# Nanobody variants against the addiction module toxin RelE

Target, RelE: MNIIGLVVINLFIEQHPDVRSSLNVWIKATSKARWKNIIEIRQIYSHADAVGTCTVFNIKGNHYRLITKINYRTQTVSIEKVLTHAEYDKAKWKKGCDR

Starting nanobody, numbered sequentially along the chain: EVQLVESGGGLVKPGGSLRLSCAASGFALRDSEMAWFRQAPGKEREFVSAINHNGEFRYVDSVKGRFTISRDNAKNSLYLQMNSLRAEDTAVYYCAAPLLTPNFEIDTMYWGQGTLVTVSS

Co-folded model of the target and the binder:
Amino acid sequence: MNIIGLVVINLFIEQHPDVRSSLNVWIKATSKARWKNIIEIRQIYSHADAVGTCTVFNIKGNHYRLITKINYRTQTVSIEKVLTHAEYDKAKWKKGCDR
Amino acid sequence: EVQLVESGGGLVKPGGSLRLSCAASGFALRDSEMAWFRQAPGKEREFVSAINHNGEFRYVDSVKGRFTISRDNAKNSLYLQMNSLRAEDTAVYYCAAPLLTPNFEIDTMYWGQGTLVTVSS
């Protein structure tokens, strides 16, 4: 699938170096994948969650969340945010997932 | 050597327009995601816009409909057309490139030096 927003991941890794290897694994898997729906995603990322227009991935266990938007027709994954567990619990990111 | 050089910043009145340029060297811009960030005084650097190798693009909500990202692969250059400028758009604008290894691993982010945009009456 085609990824847009790699700059968001790169900036987050600069602030949180411990997430680097887990995010690189996700980038490799997503770049090679041709997921048609969330059922196919959950075969690899079993805790992937659909929240409105967003698809949320667990990264490095429960430590981080990757907020994406996926267009299955164009095979595009947009990186919206990367969050710590604390930031995720505040739920401010959900506003971007209603469109 | 990878190098990014921004230009086109300046002083402009509210409602005005500017076009920012970023000249890239040391890599082919067509093969990379490219982005604009900005940093206002006393604030953290924030995402503005990105364009990937497929020409797919994204904007932060506050600039949608006002800013347009584009590239010219022949000139190896990235652009940001900024219209309907507001005081809150005052910032240093940075060009950025998140270069990947051949194995799709994030290596490093390359940044330009920045260009100052001041929106003031």

All structures and binding outcomes here are computational predictions, and none has been measured.

## 1. H53E

The first candidate swaps H53 in the binder's CDR2, which only grazes target N2. Predicted binding with H53E is probably indistinguishable from that of the starting design, which remains the incumbent. The glutamate finds no lasting partner, suggesting that this position contributes little. Binder I106 also loses a backbone hydrogen bond to target R20, at no apparent cost.

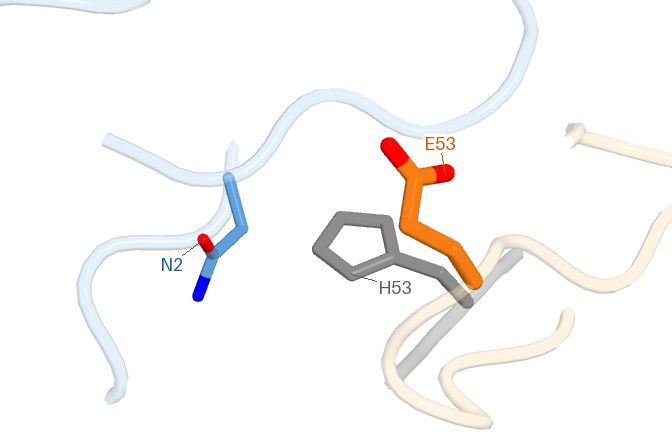
H53E near target N2, with the old side chain gray, the new one orange and the target blue. Dashes in these pictures mark polar contacts in a single prediction; the text goes by what most predictions agree on, which may be fewer bonds.

## 2. E33T

E33, in CDR1, hydrogen-bonds to the backbone of target G5, L6 and V7 and lies against the first two. The binder bearing E33T is predicted to engage RelE far less tightly than the incumbent. No reliable pose emerges. These target residues lead from a loop into a helix, where exposed backbone amides typically welcome a carboxylate, and a short, neutral threonine is probably a poor substitute.

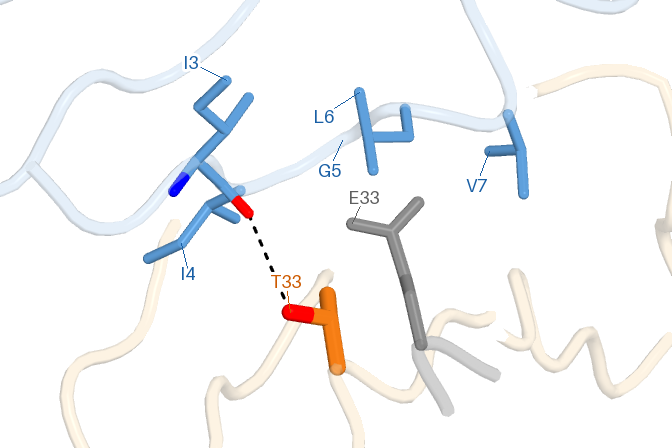
E33T beside target residues I3 through V7.

## 3. E33D

E33D keeps the charge facing that target backbone but shortens the side chain by one methylene. Computed binding trails the incumbent's by a wide margin. The pose is uncertain, but charge alone seems insufficient: the carboxylate probably needs glutamate's reach.

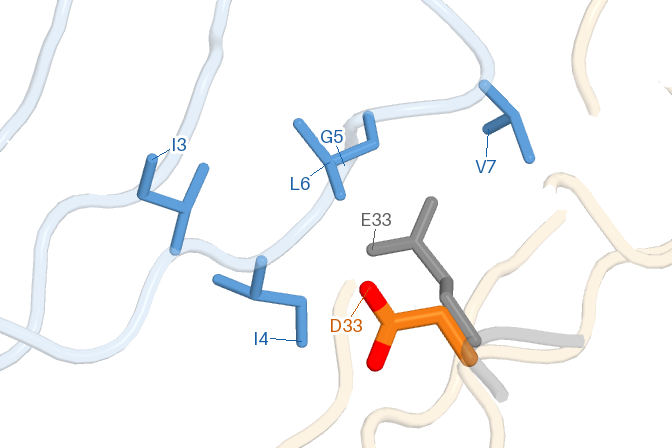
E33D with target I3, I4, G5, L6 and V7.

## 4. R58Y and I106W

In CDR2, R58 rests against target I4 and E80 and hydrogen-bonds to the I79 backbone. In CDR3, I106 contacts target I9, N10 and I27, while its backbone bonds to R20 and N24. Given R58Y and I106W together, the incumbent is expected to bind much less strongly. The complex cannot be placed with confidence. Either aromatic ring might fit badly, and this pair cannot tell us which.

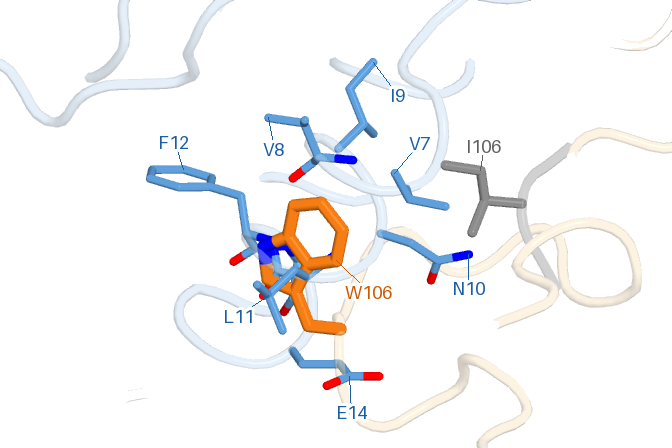
I106W superimposed on the earlier design's pose, beside target residues V7 through E14.

## 5. E33N

E33N puts a short amide in place of the carboxylate that holds the backbone of target G5 to V7. This candidate is flagged as probably far looser than the incumbent. There is no trustworthy pose to inspect, but asparagine lacks both glutamate's length and its charge, and its own hydrogen-bonding ability apparently cannot compensate.

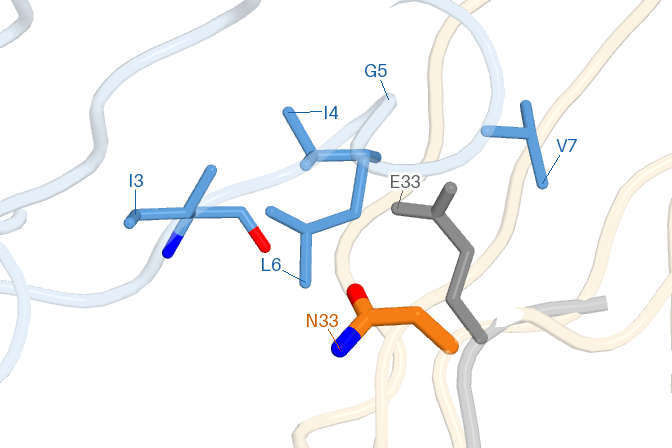
E33N alongside target residues I3 through V7.

## 6. E33V

E33V offers the same stretch of target backbone a branched hydrocarbon. The binder bearing it is modelled as holding RelE much less tightly than the incumbent does. Its placement is unresolved, though valine's side chain cannot form hydrogen bonds in any orientation. Together, the swaps at 33 suggest a need for both reach and negative charge.

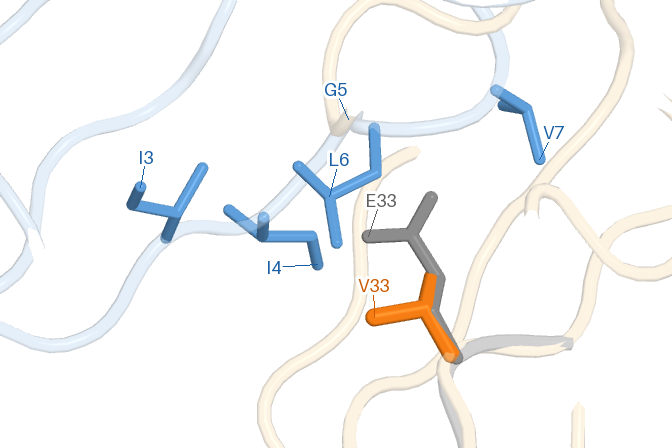
E33V overlaid on the earlier design's pose, with target residues I3 through V7.

## 7. R58Y

Here R58Y comes alone, replacing the arginine that meets target I4, I79 and E80. Predicted binding falls short of the incumbent's. No dependable pose results, but tyrosine may suit the surroundings of the acidic E80 less well than a flexible cation. The loss is smaller than in candidate 4, suggesting that I106W added to the damage there.

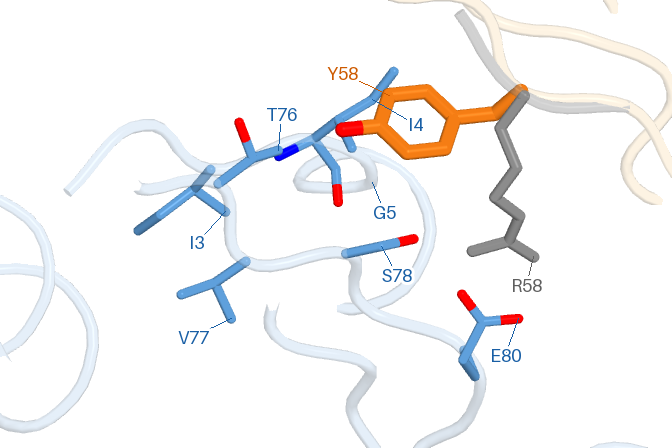
R58Y laid onto the earlier design's pose, among target residues including I4, S78 and E80.

## 8. T108Q

T108, in CDR3, just brushes target N10. With T108Q, the binder is expected to bind about as strongly as the incumbent, and the swap is not kept. Glutamine makes the same glancing contact, so its extra length seems to buy nothing. The backbone bond from binder I106 to target R20 again disappears without evident penalty.

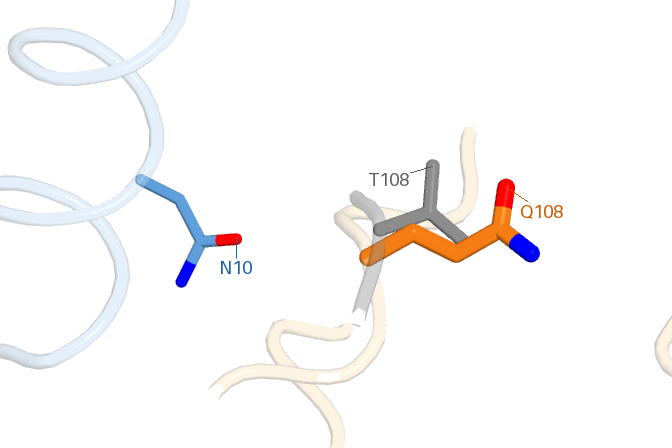
T108Q next to target N10.

## 9. E105T and I106K

This candidate changes two CDR3 neighbours: E105, which lies against target N24 and forms a salt bridge with K28, and I106, which sits on target I9, N10 and I27. The prediction for E105T with I106K is a probable tie, so the incumbent stays.

The old contacts vanish, leaving T105 skimming target R20 and K106 skimming target E14. Binder M109 gains a backbone hydrogen bond to E14. That bond may compensate, or this part of CDR3 may matter less than its contacts suggest.

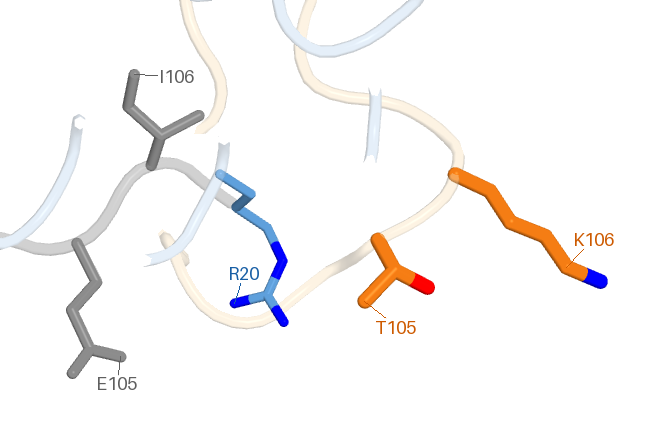
I106K and E105T near target R20, with the old binder superimposed on the new pose.

## 10. A50G and F104Y

A50, in CDR2, lightly touches target I4, while F104, in CDR3, leans on target K28 and S31. The binder bearing A50G and F104Y is predicted to engage less tightly than the incumbent. Without a reliable pose, the cause stays open: glycine could loosen CDR2, or the added hydroxyl could be awkward to accommodate.

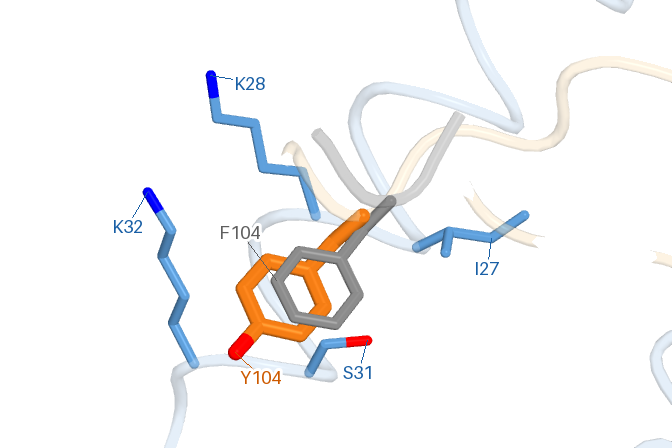
F104Y with target I27, K28, S31 and K32.

## 11. F104G

F104G removes the ring that rests on target K28 and S31. Computed binding surpasses the incumbent's, and this candidate takes its place.

G104 scarcely reaches target I27, while elsewhere binder D61 gains a salt bridge with target R99. Since tyrosine also appeared in a weaker candidate, a bulky ring here may constrain CDR3 more than its contacts repay. Glycine could let the loop settle more comfortably.

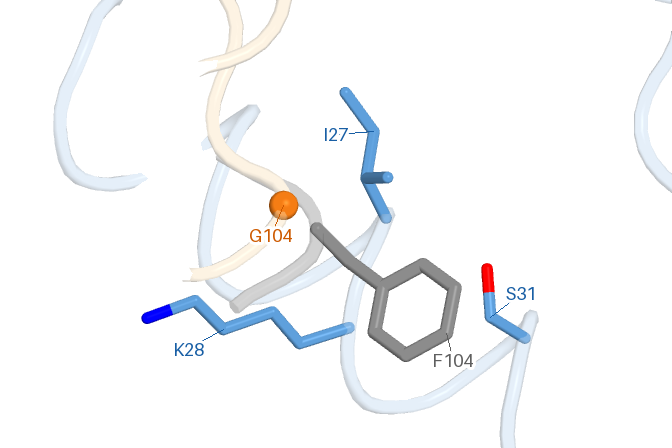
F104G beside target I27, K28 and S31.

## 12. E105K and T108H

On the F104G background, E105K reverses the charge paired with target K28, and T108H enlarges a residue at the edge of target N10. With both swaps, the incumbent is expected to bind far less strongly.

K105 still touches target N24 but loses K28, H108 makes a backbone hydrogen bond with target N10, and binder I106 loses contact with target I13. Candidate 9 tolerated losing the salt bridge, so repulsion between the lysines is a more plausible explanation, although the histidine may share responsibility.

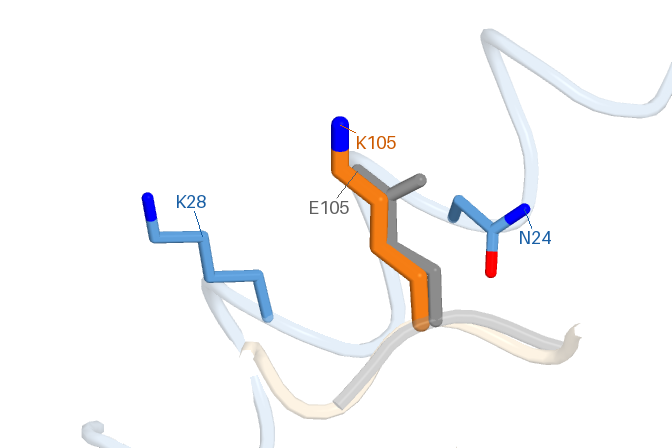
E105K with target N24 and K28.

## 13. L99H

The binder's L99, in CDR3, has no persistent contact with RelE. L99H is flagged as probably tighter than the incumbent in the prediction, and is carried forward with F104G.

The histidine itself only grazes target N10. Elsewhere, binder R58 gives up target I4 and the I79 backbone for a hydrogen bond to S78, binder E33 adds packing against target V7, and binder M109 gains a backbone bond to target E14. The benefit may come from a small reseating of the nanobody, since local contacts do not explain it.

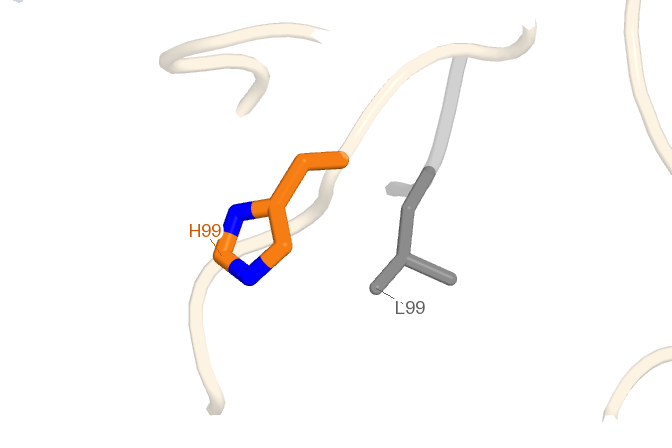
L99H, with no target residue close enough to draw.

## 14. N52Q

N52, in CDR2, now hydrogen-bonds to the backbone of target I3 and lies against I4. The binder bearing N52Q is modelled as engaging less tightly than the incumbent. Glutamine keeps both contacts and binder R58 regains the target I79 backbone, but binder N54 loses its hydrogen bond to target N2. The longer amide probably nudges the neighbouring part of CDR2 out of position.

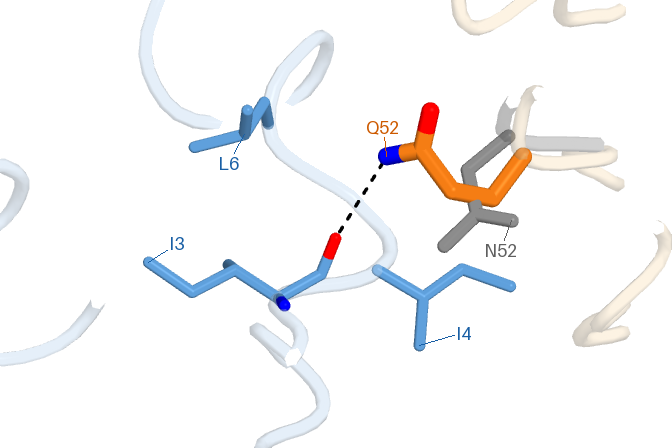
N52Q beside target I3, I4 and L6.

## 15. R58Y

R58Y returns on the current background, where the arginine hydrogen-bonds to target S78 and forms a salt bridge with E80. Predicted binding trails that of the incumbent.

Tyrosine contacts target I4, S78 and E80 and hydrogen-bonds to E80, but cannot pair charges. Binder N52 and N54 also lose their hold on target N2 to I4, and a new salt bridge from binder D107 to target R20 apparently does not make up for it. Both backgrounds thus favor arginine, perhaps because it helps seat CDR2.

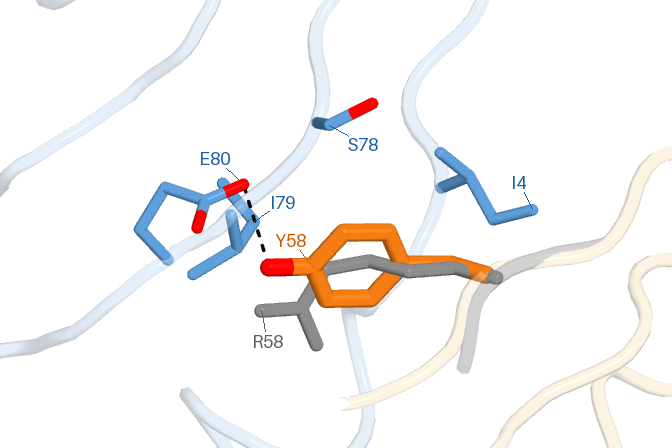
R58Y with target I4, S78, I79 and E80.

## 16. F57I and P98L

F57, in CDR2, makes marginal contact with target I4, and P98, in CDR3, rests on target V7. With F57I and P98L, the binder is expected to bind more strongly than the incumbent, and both swaps are kept.

I57 remains marginal, whereas L98 spreads across target L6, V7 and N10, and binder L100 picks up L6. Binder M109 loses target L11 and E14, and binder T108 its backbone bond to N10. Better hydrophobic coverage of the helix is a plausible reason for the gain, but neither swap is tested alone.

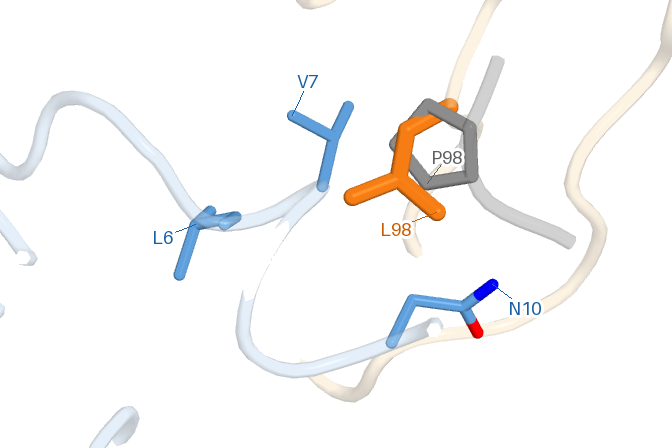
P98L against target L6, V7 and N10.

## What RelE wants from a binder

The best design combines F57I, P98L, L99H and F104G. It has a confidently modelled interface and is predicted to bind far better than the start.

Final sequence: EVQLVESGGGLVKPGGSLRLSCAASGFALRDSEMAWFRQAPGKEREFVSAINHNGEIRYVDSVKGRFTISRDNAKNSLYLQMNSLRAEDTAVYYCAALHLTPNGEIDTMYWGQGTLVTVSS

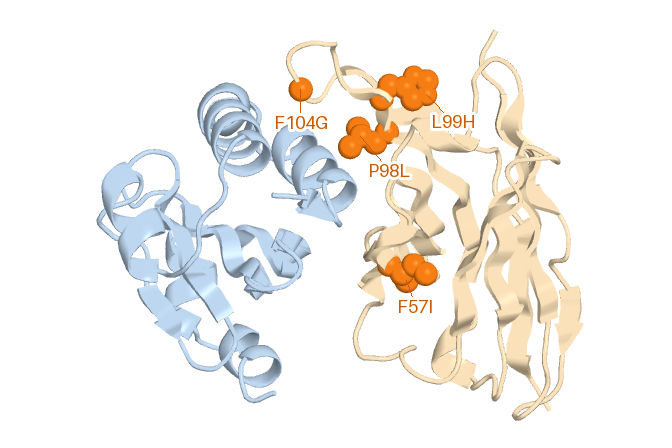
The final complex, with RelE pale blue, the binder pale orange and the side chains that differ from the start as orange spheres.

Above all, the predictions favor glutamate at binder position 33, reaching the backbone of target G5 to V7. Around it, they favor hydrophobic side chains covering the target helix from L6 to L11, supplied by binder A35, F37, F47, L98, L100 and M109. Facing the target's strands, they favor a polar CDR2: the short amide of N52 at the I3 backbone, N54 at N2, and arginine at 58 for S78 and E80. In CDR3, glycine at 104 and histidine at 99 are preferred despite making little contact, while the contacts of E105 and I106 appear replaceable.

The predictions argue against shorter or neutral residues at binder position 33, glutamine at 52 and tyrosine at 58. Lysine at 105 and tryptophan at 106 are also suspect, though both are seen only in paired swaps.